The target was ribosomal protein L14 from Phaeophyceae.

Target sequence: MIQAQTLLKVVDNSGAKLVRCIKIKKGKSSAGVGDIVLVSVKALRPRYGRRVRLKMNKSEVHQGVVVQTRKLHRSKSGVGSCFGCNSVVLITPQEKPLGTRISATLPARLRGLKWAKLIAMARKTV

Starting minibinder sequence: SDEEEDRLHEAVGRRFIAALRRGKRGPSESERALARELADKYRAKGYSEESIEKNVQIYREIANQ

Here is the predicted structure of the unmutated complex.
């Protein structure tokens, strides 16, 4: 579950790399997949290539949709492995995606929620 | 610092929740005063006017939920 102060990986091409959850929309104490959160940008992706679509700056505030949450289960191996990352896709206040492409595999249940457009932007779903 | 920045954003979030509850009857002077105060705080931190406008607009949209 995502709480305030949780760091989230941005998995779209909006320009942000890492954001921190400031507030969870609708007064919830934690956020799951499909929930909207308010975030602040903590790190930017490098501007390699020609796809600079948005000017994104550190310390900007945005809304995002949680698309992945980290499982609490521990790996039995001694190697540090991630069962998943807490991941977000940035949206406008009108609930439209900021980017045009999503690089992560998204849970298919987002299609049954109002986020079918995010599913269409992702290359893979599960 | 990142902590100071987060404290600013958190304080703003709490104030917008309070303003949203009062603003259910329409726009309020405290909401306008808060937006002005936020812009000034961001300006003092060296934010660009574009980033300030983006942040203030986000808080306005949230207040209208």
């Amino acid at each position: 579950m995502i709480q305030a102060q949780t760091l989230l990986k941005v998995v779209d091409n909006s320009g942000a790399k890492l954001v921190r959850c400031i507030k969870i929309k609708k007064g919830k104490s934690s956020a799951g997949v499909g929930d909207i959160v308010l975030v602040s940008v903590k790190a930017l992706r490098p501007r390699y290539g020609r796809r600079v679509r948005l000017k994104m700056n550190k310390s900007e505030v945005h809304q995002g949709v949680v698309v992945q949450t980290r499982k609490l289960h521990r790996s039995k191996s001694g190697v540090g492995s991630c069962f998943g990352c807490n991941s977000v896709v940035l949206i406008t206040p009108q609930e439209k995606p900021l980017g045009t492409r999503i690089s992560a595999t998204l849970p298919a249940r987002l299609r049954g929620l109002k986020w079918a457009k995010l599913i269409a932007m992702a290359r893979k779903t599960v | 610092s990142d902590e100071e920045e987060d404290r600013l954003h958190e304080a703003v979030g709490r104030r917008f929740i309070a303003a949203l509850r009062r603003g259910k009857r329409g726009p309020s002077e405290s909401e306008r005063a808060l937006a002005r105060e936020l812009a000034d705080k961001y300006r003092a931190k060296g934010y660009s006017e574009e980033s300030i406008e983006k942040n203030v607009q986000i808080y306005r949209e949230i207040a209208n939920q």

All structures and binding changes described here were computed predictions, and none came from experiment.

Trial 1 introduced p.His9Gln into the binder's first helix, and the mutation was predicted to be harmful. His9 had rested against target Ile22 and Val61, whereas the glutamine variant could not be placed reliably. In the starting pose, a flat ring may have covered these nonpolar side chains better than a flexible amide. The starting design remained the reference, the best design so far.

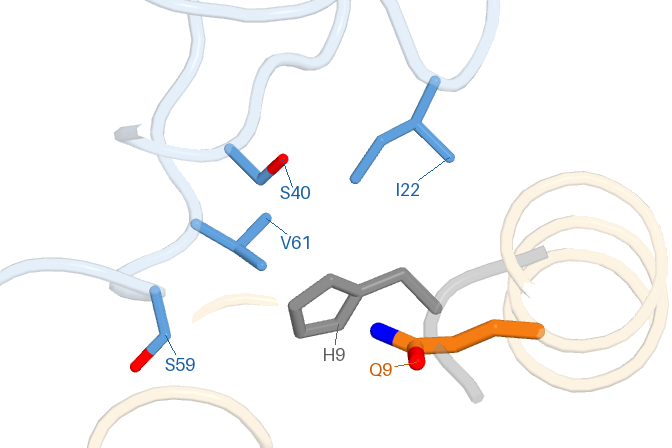
Binder p.His9Gln near target Ile22, Ser40, Ser59 and Val61, with the old side chain in gray, the new one in orange and target residues in blue. The close-ups each come from a single predicted structure, whose polar contacts are dashed; the text follows the consensus of the predictions, so the two can differ.

In trial 2, p.Tyr59Glu weakened the modelled interaction and was dropped. Binder Tyr59, in the third helix, had lain against target Val61, and with glutamate no dependable pose emerged. A charged carboxylate was probably a poor substitute for an aromatic ring beside valine.

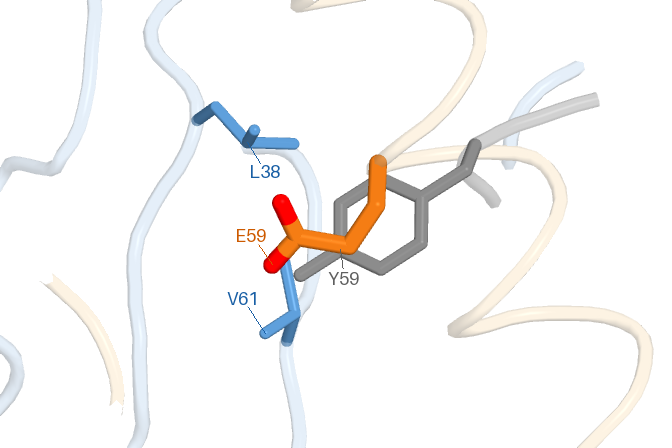
Binder p.Tyr59Glu with target Leu38 and Val61.

Trial 3 tested p.Tyr59Leu, which was also predicted to be harmful and was discarded. Leucine was nonpolar, like the target's Val61, yet the pose again became uncertain. Together, these substitutions suggested that hydrophobicity alone was insufficient and that tyrosine's size or shape mattered.

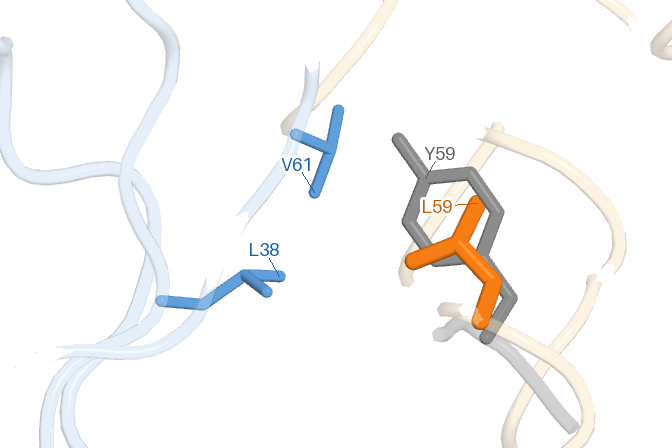
Binder p.Tyr59Leu beside target Leu38 and Val61.

With p.Lys54Tyr in trial 4, the modelled interaction got weaker. Lys54, in the binder's third helix, had leaned on target Glu60, formed a salt bridge with it and hydrogen-bonded to the backbone of target Lys55. The variant had no reliable pose, perhaps because a neutral, rigid ring could not reproduce that charge pairing. Lysine stayed.

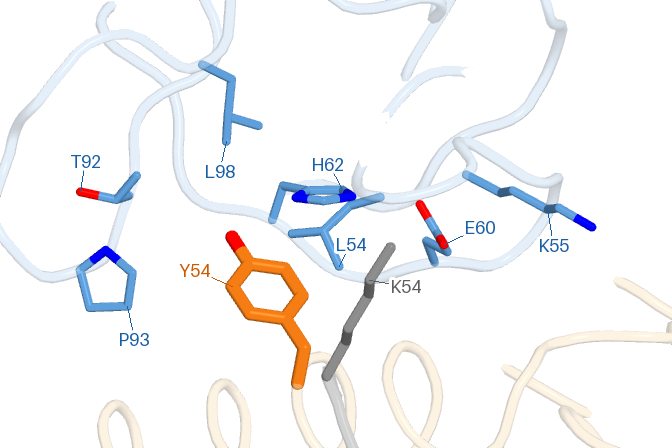
Binder p.Lys54Tyr among target residues including Lys55, Glu60, His62 and Pro93.

Trial 5 made p.Ile62Phe, and the modelled interaction became much stronger. Near the end of the binder's third helix, Ile62 had only grazed target Leu38 and Gln63. Phenylalanine settled against both and also reached target Lys23, Ile24, Lys25 and Val37. Its broad ring probably covered strand surface that isoleucine had left open, helped by the nonpolar stems of the lysines.

The pose shifted as well. Binder Glu10 gained a salt bridge to target Arg20 and both packing and a hydrogen bond with target Ser40. Binder Glu5 lost its bonds to target Lys42 and Ser59, and binder Asp6 its salt bridge to target Arg20. This variant became the reference.

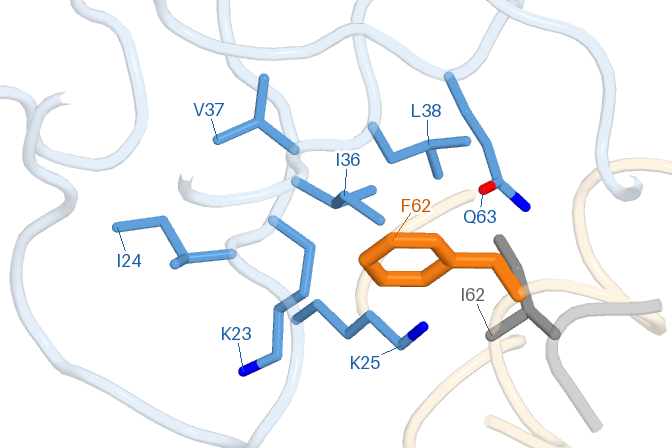
Binder p.Ile62Phe with target Lys23, Ile24, Lys25, Val37, Leu38 and Gln63.

Trial 6 combined p.Ile17Glu and p.Tyr42His, a pair predicted to be very harmful. Ile17, in the binder's first helix, had packed against target Lys23, while Tyr42, in the second, had touched target Ser59 and hydrogen-bonded to its backbone. The variant could not be positioned with confidence. Lost nonpolar packing or histidine's shorter reach could have been responsible, and neither mutation was kept.

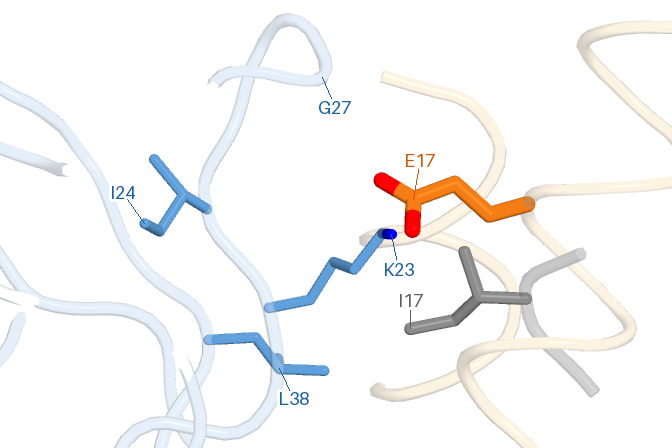
Binder p.Ile17Glu, laid onto the earlier design's pose, near target Lys23, Ile24 and Leu38.

The mutation in trial 7, p.Tyr47Met, was predicted to be harmful. From a binder loop, Tyr47 had rested on target Asn57 and hydrogen-bonded to the backbone of target Lys58. Methionine, with no hydroxyl to donate such a bond, merely brushed target Ser59. Binder Glu5 recovered its contacts with target Lys42 and Ser59, but binder Glu3 and Glu10 lost their salt bridges to target Arg20, and Glu10 left target Ile22. Tyrosine was retained, and may have helped set the binder's alignment.

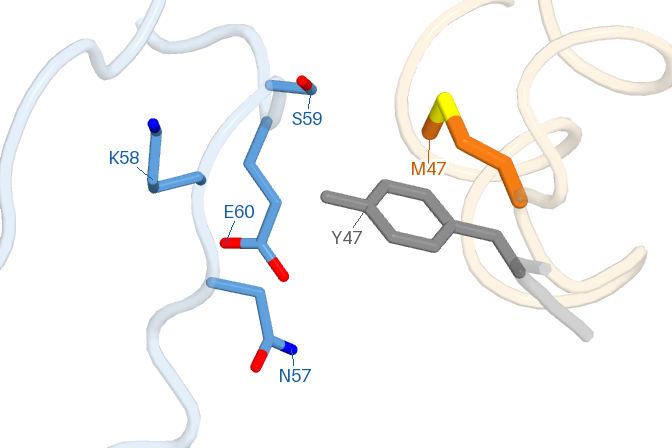
Binder p.Tyr47Met beside target Asn57, Lys58, Ser59 and Glu60.

In trial 8, p.Arg14His left the modelled interaction much weaker and was rejected. Arg14, in the binder's first helix, had lain against target Ile22. Histidine kept that contact and added target Lys23, so the contacts did not explain the decline.

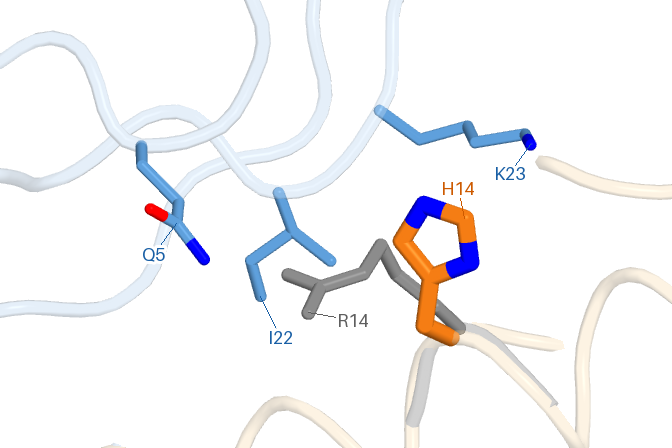
Binder p.Arg14His with target Gln5, Ile22 and Lys23.

For trial 9 the mutation was p.Ile58Arg, and it was predicted to be helpful. Ile58, in the binder's third helix, had packed against target Val61. Arginine preserved that packing, hydrogen-bonded to the same residue's backbone and formed a salt bridge with target Glu60. Its length apparently let it cover the valine while reaching neighbouring groups. Binder Gln65 traded packing on target Lys25 for a hydrogen bond to target Gln63, and binder Phe62 lost touch with target Ile24. The mutation was carried into the reference.

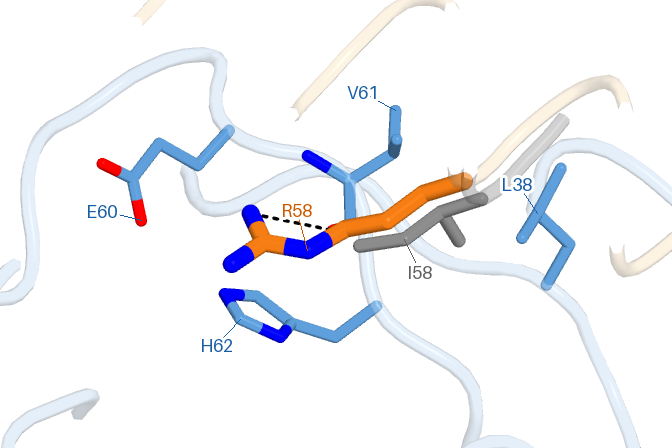
Binder p.Ile58Arg with target Leu38, Glu60, Val61 and His62.

Trial 10 paired p.His9Arg with p.Glu31Ala, and the modelled interaction got stronger. By then binder His9 had no lasting contact with the target, whereas the longer arginine hydrogen-bonded to target Ser59. Position 31, in the binder's second helix, made no persistent contact as either residue. Binder Tyr47 gained packing and a hydrogen bond with target Ser59, and binder Arg58 a hydrogen bond to target His62. Binder Lys45 lost its bond to target Ser59, while binder Glu10 and Asn55 stopped packing on target Ser40 and Glu60, respectively. The new bonds were a plausible source of the gain, but neither mutation was tested alone. Both entered the reference.

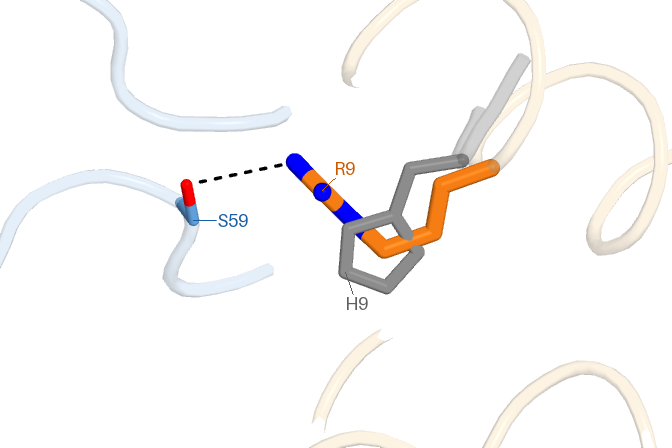
Binder p.His9Arg beside target Ser59.

Together, p.Tyr59Ile and p.Phe62Trp were predicted to be very harmful in trial 11. Binder Tyr59 had covered target Ile22, Leu38 and Val61, and binder Phe62 had met target Lys23, Lys25, Leu38 and Gln63. No trustworthy pose remained. Isoleucine may have covered too little, as leucine seemed to earlier, or tryptophan may have been too bulky. The pair was set aside.

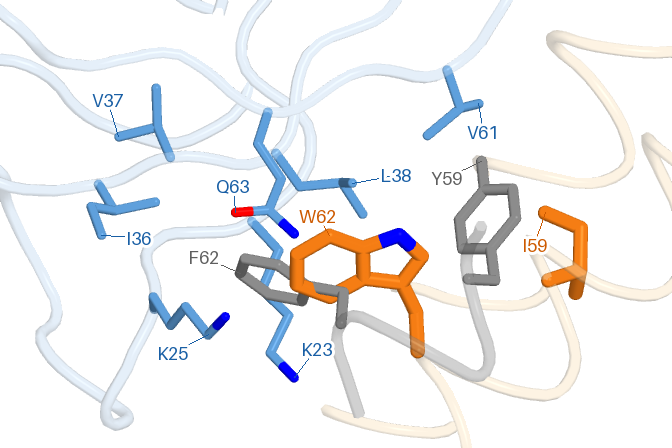
Binder p.Phe62Trp and p.Tyr59Ile among target Lys23, Lys25, Leu38, Val61 and Gln63.

Trial 12 introduced p.Tyr42Phe, which was predicted to be harmless but brought no clear gain. Without the hydroxyl, binder residue 42 lost its hydrogen bond to the backbone of target Ser59 and only skimmed target Ser59 and Val61. Binder Tyr47 also lost its packing and hydrogen bond with target Ser59. These contacts therefore appeared dispensable in this design. The reference was unchanged.

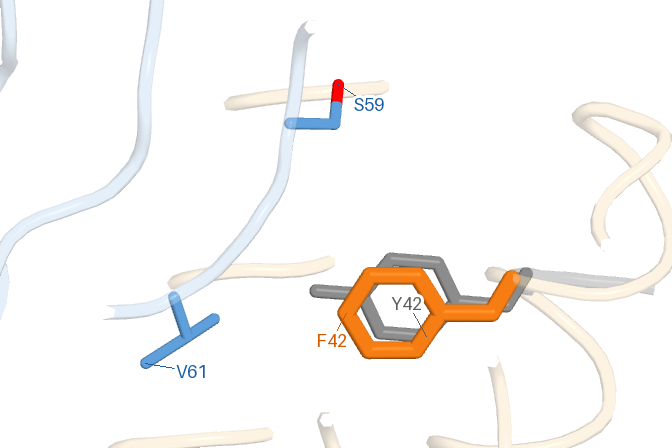
Binder p.Tyr42Phe near target Ser59 and Val61.

The modelled interaction weakened sharply with p.Ser51Lys in trial 13. Ser51, in the binder's third helix, had made no regular contact with the target, yet the lysine variant had no reliable pose. The contacts offered no explanation, and serine stayed.

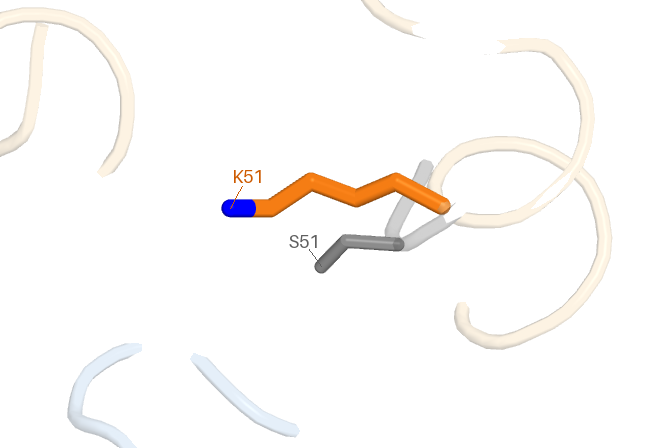
Binder p.Ser51Lys, with no target residue close enough to be drawn.

Trial 14 brought p.Glu61Asp and p.Gln65Lys, jointly predicted to be harmful. Binder residue 61 packed against target Pro93 as either acid. The binder's terminal Gln65 had hydrogen-bonded to target Gln63 and the backbone of target Pro93, but lysine only glanced against target Lys25 and Lys26, where like charges may have repelled. Binder Tyr47 lost target Ser59, and binder Arg58 its bond to the backbone of target Val61. New packing by binder Asn55 on target Glu60 and binder Phe62 on target Val37 apparently did not compensate. Neither mutation could be blamed alone, and both were dropped.

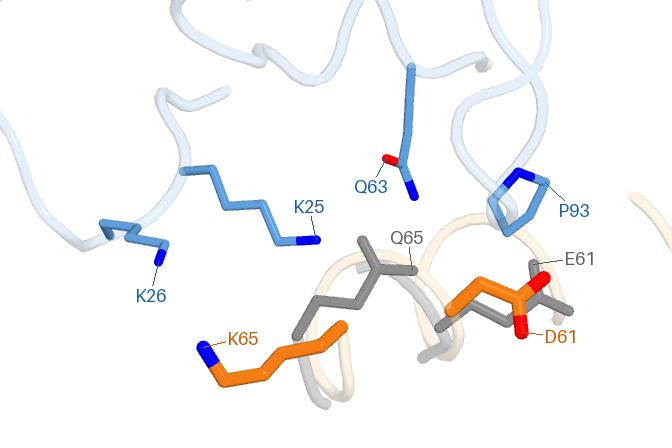
Binder p.Gln65Lys and p.Glu61Asp with target Lys25, Lys26, Gln63 and Pro93.

In trial 15, p.Tyr47Gln with p.Arg58Tyr made the modelled interaction far weaker. Binder Tyr47 had bonded to target Ser59 and the backbone of target Lys58, while binder Arg58 had engaged target Val61 and His62. The variant's placement was uncertain. Losing the loop's ring, or putting a rigid ring at position 58, could have disturbed the fit. Neither was adopted.

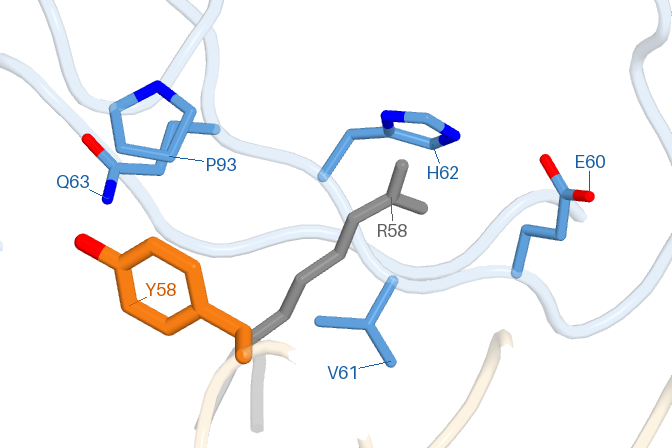
Binder p.Arg58Tyr, laid onto the earlier design's pose, near target Glu60, Val61, His62 and Pro93.

Trial 16 joined p.Arg7Glu to p.Asn55Glu and was predicted to be very harmful. Arg7, in the binder's first helix, had hydrogen-bonded to target Gln5 and lain against target Arg20 despite their like charges. Binder Asn55 had hydrogen-bonded to the backbone of target Val61. Although an acid beside target Arg20 might have seemed favorable, no dependable pose was found. Glutamate's inability to donate hydrogen bonds could have mattered at either site, and the pair was discarded.

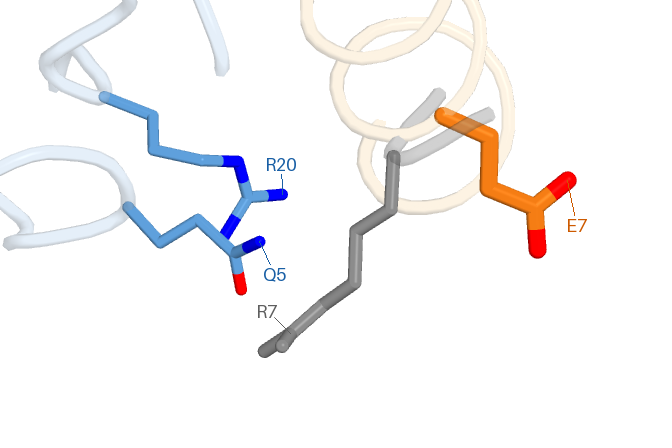
Binder p.Arg7Glu, laid onto the earlier design's pose, beside target Gln5 and Arg20.

With p.Glu10Ile and p.Ile17Ala in trial 17, the modelled interaction was much weaker. Binder Glu10 had combined a salt bridge to target Arg20, a hydrogen bond to target Ser40 and packing on target Ile22, while binder Ile17 had rested on target Lys23. The pose became unreliable. Isoleucine could not supply those polar bonds and alanine offered little surface, so either may have contributed. The reference stood.

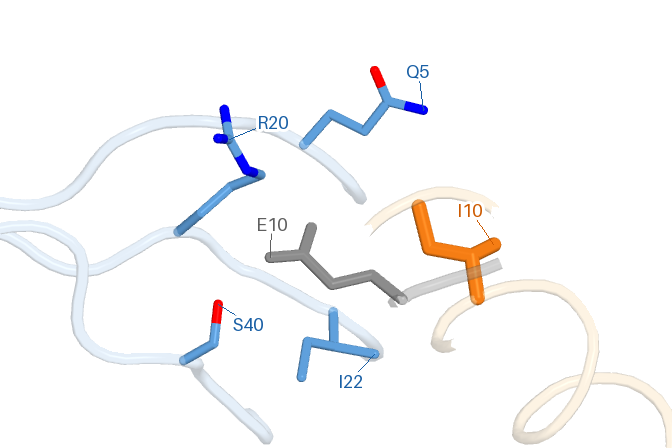
Binder p.Glu10Ile, laid onto the earlier design's pose, with target Gln5, Arg20, Ile22 and Ser40.

Trial 18 tested p.Arg58Met, and the modelled interaction was essentially unchanged. Binder Arg58 had packed on target Val61 and hydrogen-bonded to its backbone and to target His62. Methionine instead packed against target Val61, His62 and Pro93. Binder Asn55 gained packing on target Val61, and binder Phe62 on target Ile24 and Val37. Packing seemed able to replace the polar bonds, suggesting that length and flexibility mattered more than charge here. Arginine was kept.

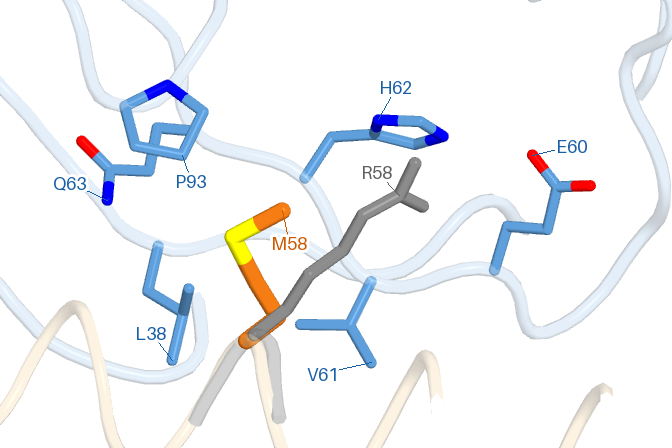
Binder p.Arg58Met among target Glu60, Val61, His62 and Pro93.

In trial 19, p.Asn55His was predicted to be very harmful and was not kept. Asn55, in the binder's third helix, had hydrogen-bonded to the backbone of target Val61. Histidine made no sustained contact, and the binder adopted a different pose. The compact amide probably met that backbone in a way the larger ring could not.

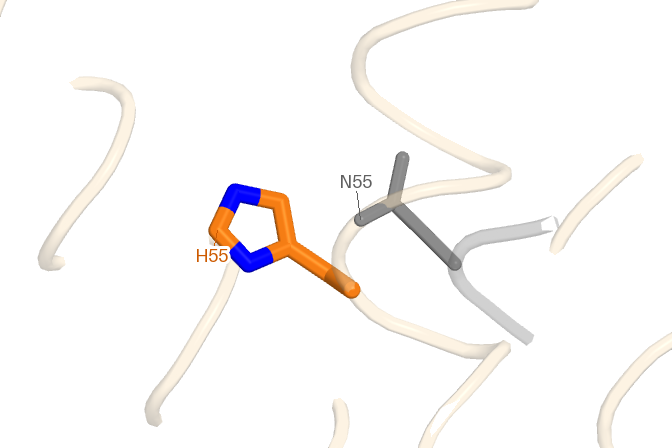
Binder p.Asn55His, with the old binder laid onto the new pose and no target residue close enough to be drawn.

The best design overall came from trial 10 and carried p.His9Arg, p.Glu31Ala, p.Ile58Arg and p.Ile62Phe. Its modelled interaction was much stronger than the starting design's, and its interface was predicted with confidence.

Final sequence: SDEEEDRLREAVGRRFIAALRRGKRGPSESARALARELADKYRAKGYSEESIEKNVQRYREFANQ

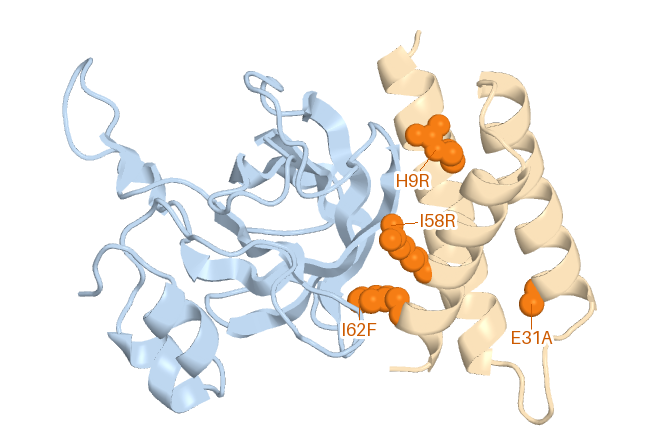
The whole final complex, with the target in pale blue, the binder in pale orange and the side chains that differ from the start as orange spheres.

The predictions favored aromatic cover of the target's strands by the binder's third helix: phenylalanine at 62 against target Lys23, Lys25, Leu38 and Gln63, and tyrosine at 59 over target Ile22, Leu38 and Val61. Along target Val61 and His62, they favored a compact asparagine at binder position 55 and a long, flexible arginine or methionine at 58. Binder Tyr47 suited the target backbone at Lys58, and binder Arg14 was preferred beside target Ile22, whereas the hydroxyl of binder Tyr42 was optional.

Support was less direct, coming from paired mutations, for binder Glu10 facing target Arg20 and Ser40, hydrogen-bond donors at binder positions 7, 9 and 65, and nonpolar bulk at binder position 17. The predictions argued against acidic or aliphatic replacements for binder Tyr59, histidine at 14 or 55, methionine at 47, lysine at 51 and, in the starting pose, glutamine at 9 or tyrosine in place of Lys54.